The target was the peptidase A2 domain-containing protein from Pleurotus.

Target sequence: MSATRDPNKECIVAAPTQSLRIIRPIFNNRYEVECILDTGSQIIAMRRDVFDNLGLLIDIDKFITMESANLSSNQTIGLAHNVKMSLGPVDLYVQAQIVNDAPYEVLLGRPFFCLTSAVTRNYPDGRQDLTIHDPNSSRRFLIPTFKRVHRSREPKEHF

Starting minibinder sequence: MRKVSDKEFEQVEQAVDEIVEEYKNDPEGLEAKIQFLQEEYRETTDPSEALILKILIYLLQKAQQ

In silico complex, binder last:
């Protein structure tokens, strides 16, 4: 969905919606996981089924409480420490809150963007470029981003 | 979420060891091999083969470092 010219106003107007972008890192050297890029999130979150499949350890004492706009409270299950994810040759270690019932596999919030000193560039057609810095070297990488597919449990499409 | 099977991953690990040994004194050759695999990855339409190639390429790139 892209910004368009409105023929009645002689100006370019925003589209009514624009989806968040995803990347597809490798976790634990063998799992490709769809991760939403969301600069509005204070955390990195991982859905429980992904956590279970990765065989990660969890610190249940490190849960957090999230409050929704309808004033209901949701607790995370706990914190998975130092989860390895790889983007190209870059290995990254992140702290992930494990959540039930999310419409995503992994959500990458500000801790990811801070870790990688990330820069994003947005385009009128909805594409997004992501440049990350390997925190353990001087190298920077352009990471392809993709349109999110809203088929949550068993995505069969590849891009 | 996609993964390779345990058998597939063992085969990938063995392929990495063989390629690294083959090119251990030829870093330019290893780089050319990785670029060849990257082109195969871009051309592959089978999702399972694509994921296997992606992991193989990742592990080879780590071995270069």
């Amino acid at each position: 969905m892209s910004a368009t010219r409105d023929p009645n106003k002689e100006c370019i107007v925003a589209a009514p919606t624009q989806s968040l972008r995803i990347i597809r890192p490798i976790f634990n050297n063998r799992y490709e996981v769809e991760c939403i890029l969301d600069t509005g999130s204070q955390i990195i979150a991982m859905r429980r089924d992904v956590f279970d499949n990765l065989g990660l350890l969890i610190d249940i004492d490190k849960f957090i409480t999230m409050e929704s706009a309808n004033l209901s409270s949701n607790q995370t299950i706990g914190l998975a420490h130092n989860v390895k994810m790889s983007l190209g040759p870059v290995d990254l270690y992140v702290q992930a809150q494990i959540v039930n019932d999310a419409p995503y596999e992994v959500l990458l919030g500000r801790p990811f963007f801070c870790l990688t000193s990330a820069v994003t560039r947005n385009y009128p057609d909805g594409r997004q470029d992501l440049t990350i810095h390997d925190p353990n070297s001087s190298r920077r990488f352009l990471i392809p981003t993709f349109k999110r597919v809203h088929r949550s449990r068993e995505p069969k499409e590849h891009f | 979420m996609r993964k390779v099977s345990d058998k597939e991953f063992e085969q990938v690990e063995q392929a990495v060891d063989e390629i690294v040994e083959e090119y251990k004194n030829d870093p330019e050759g290893l780089e050319a091999k990785i670029q060849f695999l990257q082109e195969e990855y871009r051309e592959t339409t089978d999702p399972s083969e694509a994921l296997i190639l992606k992991i193989l390429i990742y592990l080879l790139q780590k071995a270069q470092q």

All structures and effects reported here were predicted by a structural model and, although plausible, have not been verified by experiment.

With tyrosine in place of binder Lys54, predicted affinity fell sharply. From helix 3, the lysine had formed a salt bridge with target Glu32, hydrogen-bonded to the backbone of target Arg24 and rested against target Ile26. The variant could not be placed reliably on the target. A rigid, neutral ring was probably a poor substitute for a flexible side chain offering both a nonpolar stem and a charged tip.

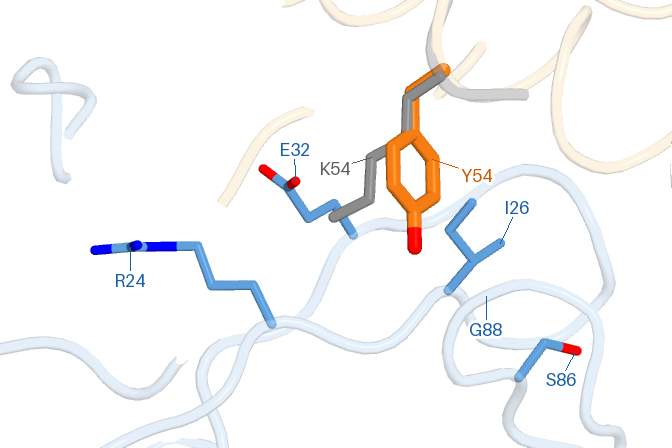
Tyrosine in place of Lys54, overlaid on the parent's pose, with the old side chain gray, the new one orange and target Arg24, Ile26, Glu32, Ser86 and Gly88 blue. Throughout, dashed lines are the polar contacts of just the one model drawn; the text goes by what most predictions agree on, which may be fewer bonds.

Aspartate in place of Arg2, in the binder's N-terminal loop, also caused a large fall in predicted affinity. Arg2 had paired with target Glu32 through a hydrogen bond between their backbones. No dependable binding mode emerged for the variant, so repulsion between the aspartate and that glutamate was only a possible explanation.

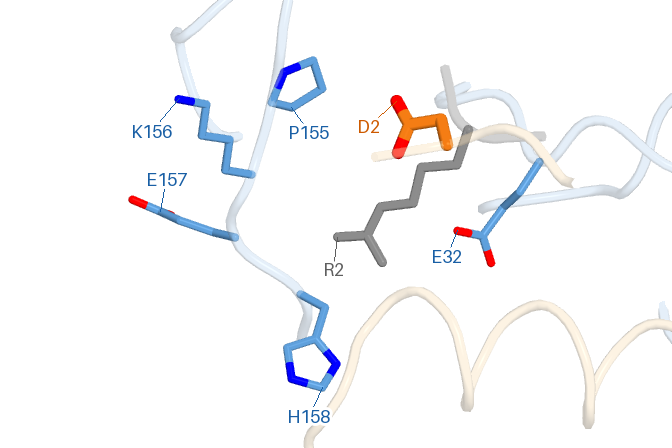
Aspartate in place of Arg2, overlaid on the parent's pose, with target Glu32 and Pro155 to His158.

Tryptophan in place of Asp6, in binder helix 1, lowered predicted affinity greatly. The swap removed a salt bridge to target Arg30 and left the arrangement of the complex uncertain. This variant alone could not separate the loss of charge from the cost of fitting a bulky ring.

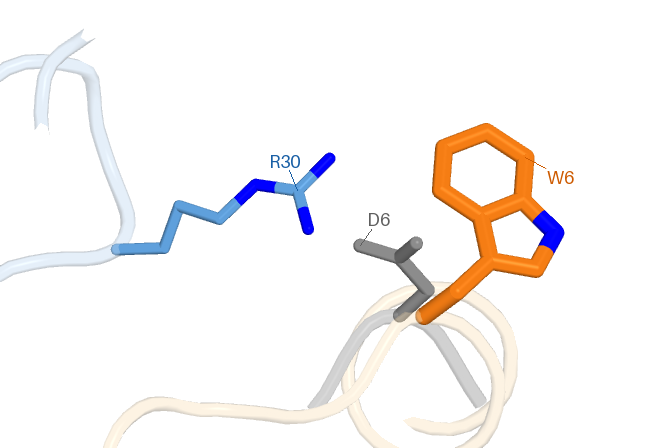
Tryptophan in place of Asp6, overlaid on the parent's pose, with target Arg30.

When tyrosine was put in place of binder Arg2, predicted affinity fell, though less than with aspartate. The model was again unsure where the binder sat, so the fate of the backbone bond to target Glu32 was unknown. The order of the three residues suggested that this position preferred a positive side chain to a neutral one, and a neutral one to an acid.

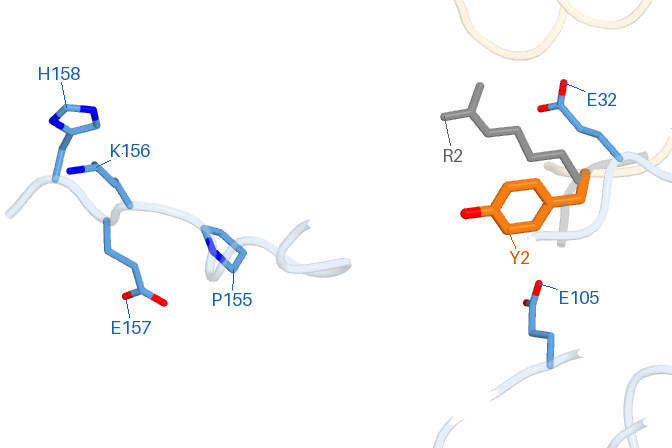
Tyrosine in place of Arg2, with target Glu32, Glu105 and Pro155 to His158.

A variant with tryptophan in place of binder Ser5 showed a steep fall in predicted affinity. This loop serine had only grazed target Arg30, and the variant had no trustworthy placement. So slight a contact did not account for the loss, which may have reflected a disturbance of the loop leading into helix 1.

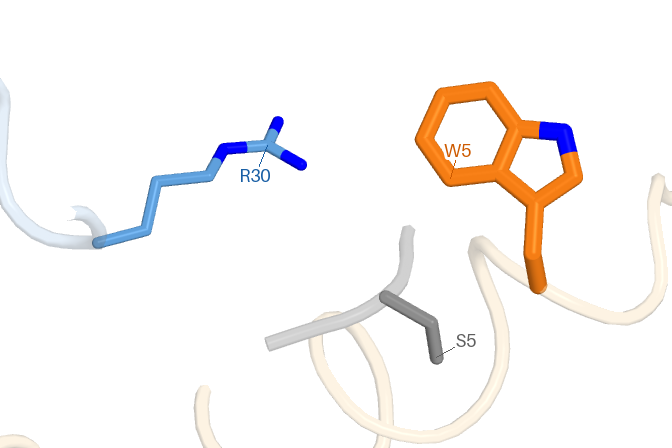
Tryptophan in place of Ser5, overlaid on the parent's pose, with target Arg30.

Threonine in place of Leu51, in binder helix 3, reduced predicted affinity. Leucine had packed against target Glu32, whereas threonine hydrogen-bonded to it. Binder Tyr41 also gained a hydrogen bond to that glutamate, binder Lys54 packed against it, and binder Lys62 reached target Pro89. These additions apparently did not make up for losing the larger nonpolar side chain, and threonine is also less favorable in a helix.

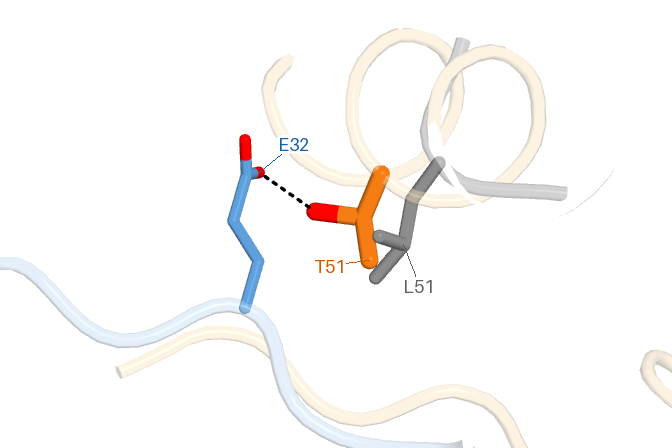
Threonine in place of Leu51, with target Glu32.

Serine in place of binder Pro47 left predicted affinity essentially unchanged. Neither residue made a lasting contact with the target from this part of helix 3, consistent with the neutral result. The swap was not kept.

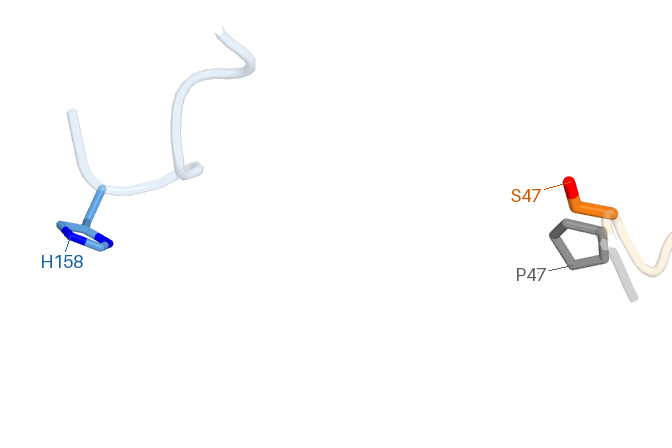
Serine in place of Pro47, with target His158.

With methionine in place of binder Leu51, predicted affinity fell. Methionine lay against target Glu32 as leucine had, and binder Arg2 added packing on the same residue, so the contacts offered no clear cause. Nonpolar character alone seemed insufficient here, and leucine's branched, less flexible shape may have fitted better.

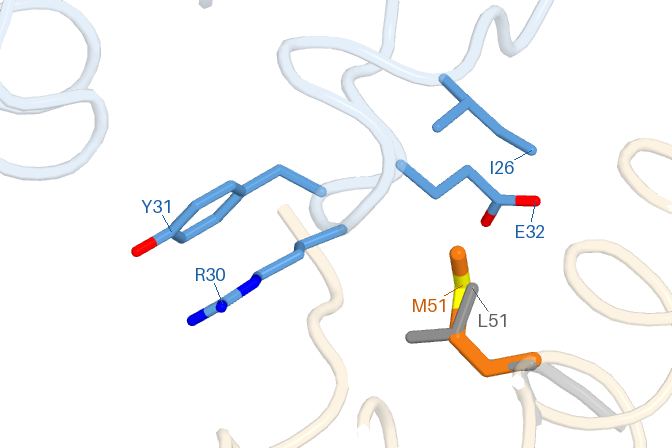
Methionine in place of Leu51, with target Ile26, Arg30, Tyr31 and Glu32.

Methionine in place of Tyr58, in binder helix 3, produced a large rise in predicted affinity. Tyrosine had hydrogen-bonded to target Asn29, Lys84, Ser86 and Asp91, whereas methionine packed against target Ile26 and Asn29. Among the accompanying changes, binder Val4 settled against target Arg30, and binder Lys62 gained a hydrogen bond to target Asn29 while losing its packing on Asp91. A flexible nonpolar chain reaching Ile26 was plausibly worth more than the tyrosine's polar contacts, which must compete with water. This variant replaced the starting design as the parent sequence.

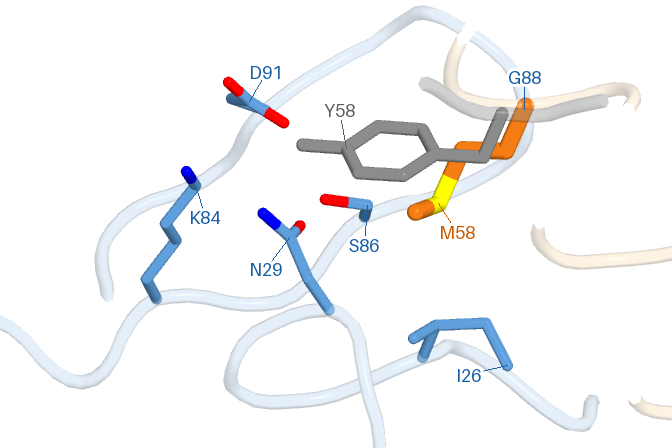
Methionine in place of Tyr58, with target Ile26, Asn29, Lys84, Ser86, Gly88 and Asp91.

On that parent sequence, serine in place of Leu59 lowered predicted affinity. The helix 3 leucine had only brushed target Asn29, and serine made no persistent contact. Its neighbors changed as well: binder Met58 exchanged packing on target Asn29 for Ser86 and Gly88, and binder Lys62 lost its hydrogen bond to Asn29. Bulk at position 59 may therefore have helped seat this part of the helix.

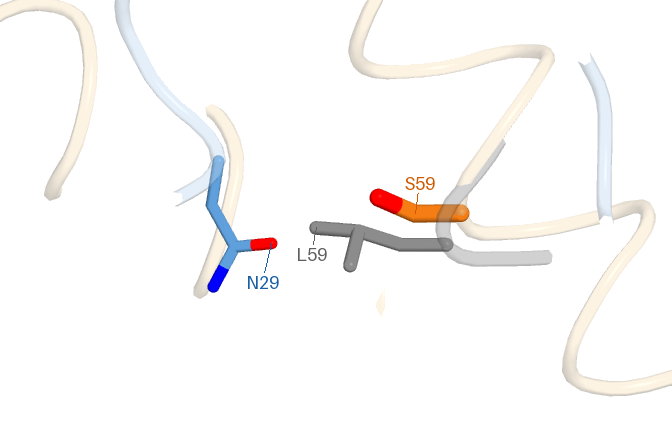
Serine in place of Leu59, with target Asn29.

Glutamine in place of binder Lys62 made no appreciable difference to predicted affinity. Near the end of helix 3, lysine had formed a salt bridge with target Asp91 and hydrogen bonds with target Asn29 and Ser86. Glutamine instead hydrogen-bonded to Asp91 and the backbone of target Gly88, while preserving the packing against target Pro89. One set of polar contacts seemed to stand in for the other, and the parent sequence kept its lysine.

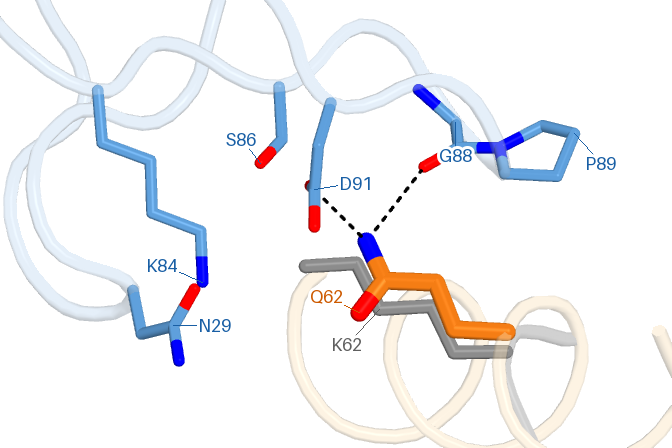
Glutamine in place of Lys62, with target Asn29, Lys84, Ser86, Gly88, Pro89 and Asp91.

Histidine in place of binder Met58 sent predicted affinity sharply down. The packing against target Ile26 and Asn29 gave way to packing against Ser86 and Pro89, with hydrogen bonds to target Ser86, Asp91 and the Gly88 backbone. Binder Lys62 also lost its hydrogen bonds to target Asn29 and Ser86. Like tyrosine, histidine engaged polar groups without packing on Ile26, supporting the inference that a flexible nonpolar chain suited this position better than a polar ring.

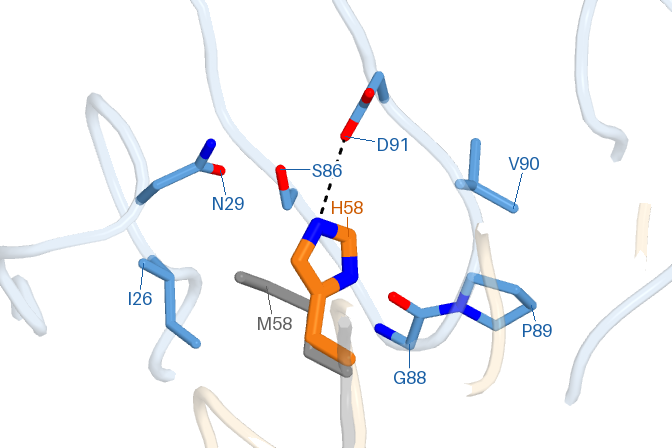
Histidine in place of Met58, with target Ile26, Asn29, Ser86, Gly88, Pro89 and Asp91.

With glycine in place of binder Asp6, predicted affinity held about level. The salt bridge to target Arg30 was reduced to a glancing contact, suggesting that it had contributed little in this parent sequence. The earlier fall with tryptophan was thus more likely due to bulk than to lost charge. Glycine was not carried forward.

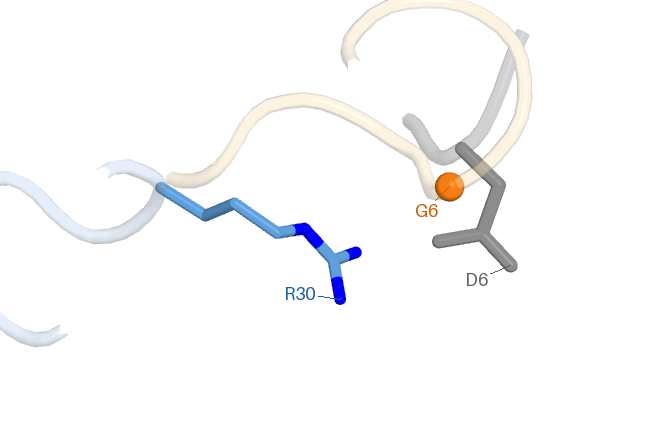
Glycine in place of Asp6, with target Arg30.

Phenylalanine in place of binder Leu59 raised predicted affinity. The ring packed against target Asn29, which leucine had scarcely reached, although binder Lys62 lost its hydrogen bonds to target Asn29 and Ser86. The progression from serine through leucine to phenylalanine suggested that a larger nonpolar surface was useful here. The swap joined Met58 in the parent sequence.

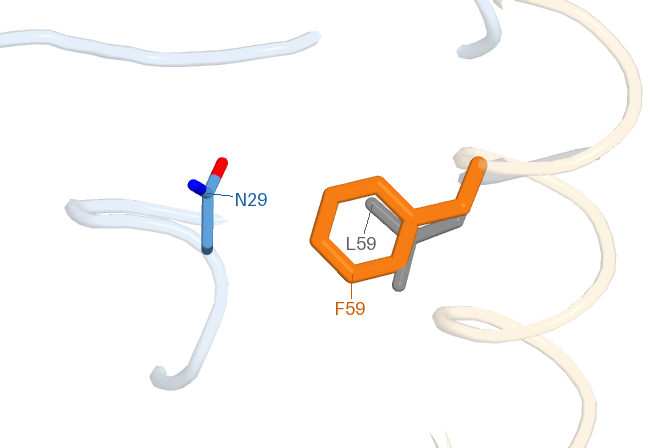
Phenylalanine in place of Leu59, with target Asn29.

For histidine in place of binder Arg2, the result was a fall in predicted affinity. In this parent sequence, arginine made both a backbone hydrogen bond and a salt bridge with target Glu32. Histidine, shorter and mostly neutral, preserved only the backbone bond. Together with the aspartate and tyrosine variants, this pointed to a preference for a long, positively charged side chain.

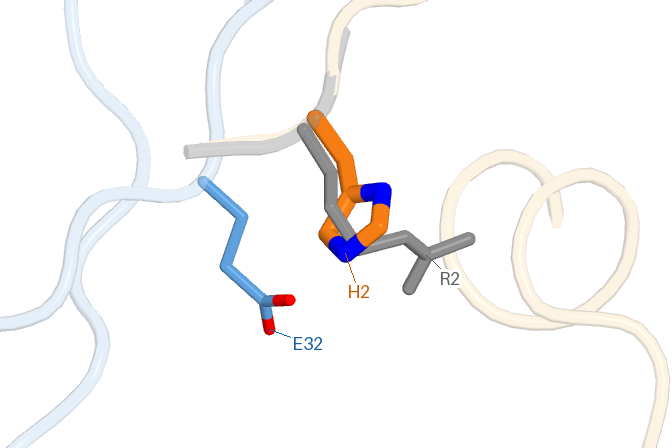
Histidine in place of Arg2, with target Glu32.

Asparagine in place of binder Leu51 brought a large drop in predicted affinity. Where leucine had packed against target Glu32, asparagine made only marginal contact with target Ile26, Arg30 and Glu32, and binder Val4 no longer packed against Arg30. A short polar residue with low helix propensity probably filled this space poorly. Every alternative tried at this position had now fallen short of leucine.

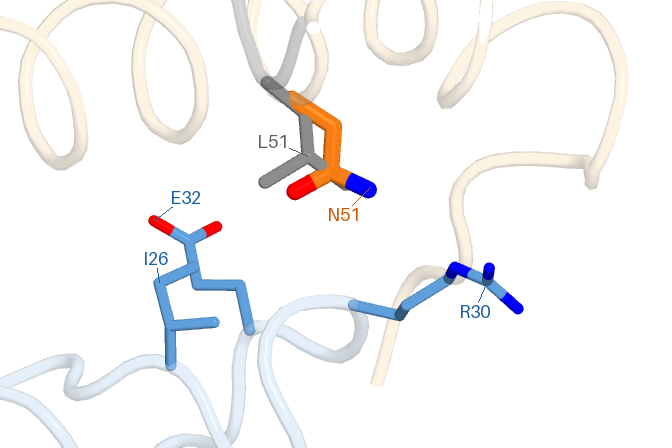
Asparagine in place of Leu51, with target Ile26, Arg30 and Glu32.

When phenylalanine was put in place of Gln61, in binder helix 3, predicted affinity declined. Both side chains rested against target Pro89, so the contacts did not explain the difference. The added nonpolar surface found no new partner on the target.

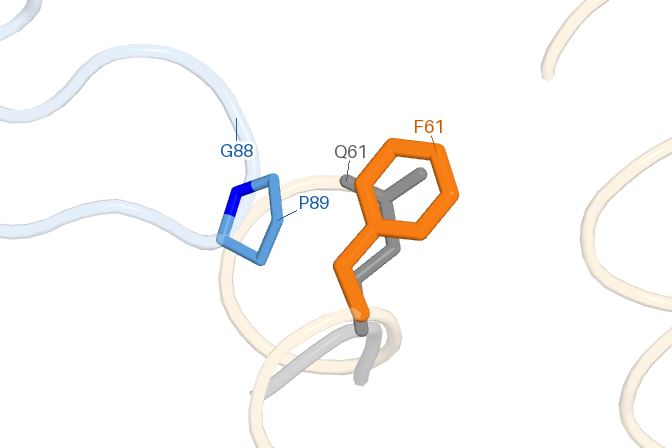
Phenylalanine in place of Gln61, with target Gly88 and Pro89.

With aspartate in place of Ile55, in binder helix 3, predicted affinity rose. Isoleucine had packed against target Ile26 and Arg30, whereas aspartate lay against target Gly88 and hydrogen-bonded to its backbone, and the binder shifted on the target. Binder Phe9 moved from target Asn29 and Arg30 to Ile26, binder Val4 gained packing on target Ile26 and Glu32, and binder Lys54 lost its bond to the backbone of target Arg24. A short carboxylate is well suited to accepting a backbone hydrogen bond, but the gain may have owed as much to the repositioning as to that bond. The swap was kept.

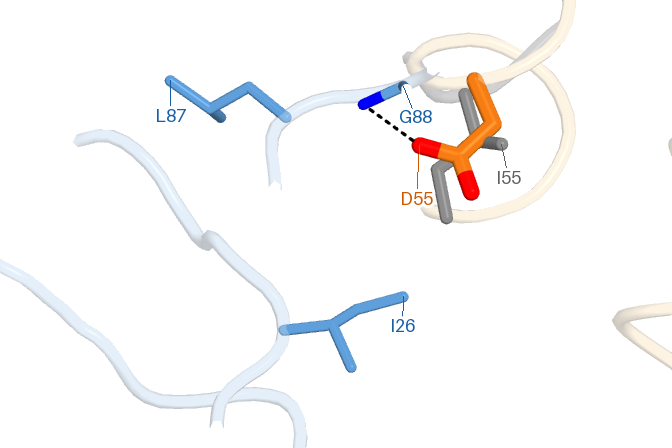
Aspartate in place of Ile55, with the parent binder overlaid on the variant's pose beside target Ile26, Leu87 and Gly88.

The best design overall combined Asp55, Met58 and Phe59. Its interface was modelled with confidence, and its predicted affinity was far above that of the starting design.

Best minibinder sequence: MRKVSDKEFEQVEQAVDEIVEEYKNDPEGLEAKIQFLQEEYRETTDPSEALILKDLIMFLQKAQQ

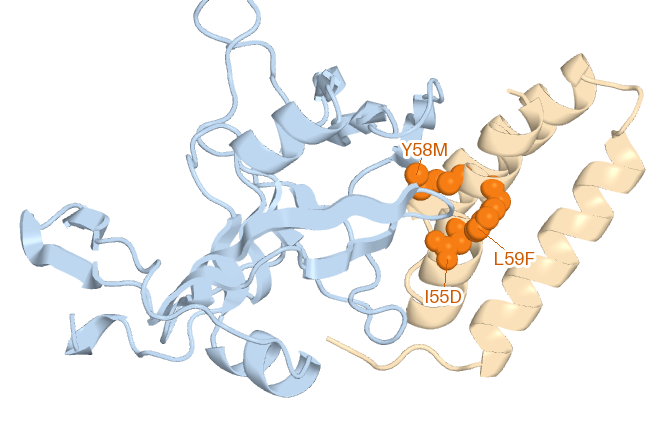
The whole final complex, with the target pale blue, the binder pale orange and the side chains of binder Asp55, Met58 and Phe59 as orange spheres.

Taken together, the predictions favored a binder that held this target through its N-terminal loop and helix 3, with support from helix 2. In the loop, binder Met1 nestled among target Tyr31, Val33, Val50, Asn53 and Leu54, while binder Arg2 and Val4 paired their backbones with those of target Glu32 and Arg30. Position 2 did best with arginine, whose charge complemented Glu32. Target Ile26 was covered by the nonpolar binder residues Val4, Phe9 and Leu51, and leucine was preferred at position 51 over both methionine and smaller polar residues.

Further along helix 3, the predictions favored aspartate at position 55, a flexible nonpolar chain at 58 and a large aromatic ring at 59. The latter two preferences were established before the binder shifted. In the best design, binder Met58 lay against target Leu87, Gly88, Phe141 and Ile143, and binder Phe59 against target Gly88 and Pro89. Binder Gln61, Lys62 and Gln65 met the target segment from Arg139 to Leu142. From helix 2, binder Gln38, Tyr41 and Arg42 gathered around target Pro144, with Arg42 forming a salt bridge to target Asp129, although no swap tested these helix 2 positions.

In the parent sequences where they were tried, the predictions disfavored replacing binder Arg2, especially with an acid, and introducing tryptophan at position 5 or 6, tyrosine at 54, a polar ring at 58, serine at 59 or phenylalanine at 61. They tolerated glycine at 6, serine at 47 and glutamine at 62. Additional hydrogen bonds were not a dependable guide: at positions 51 and 58, predicted affinity was highest with a well-fitting nonpolar side chain.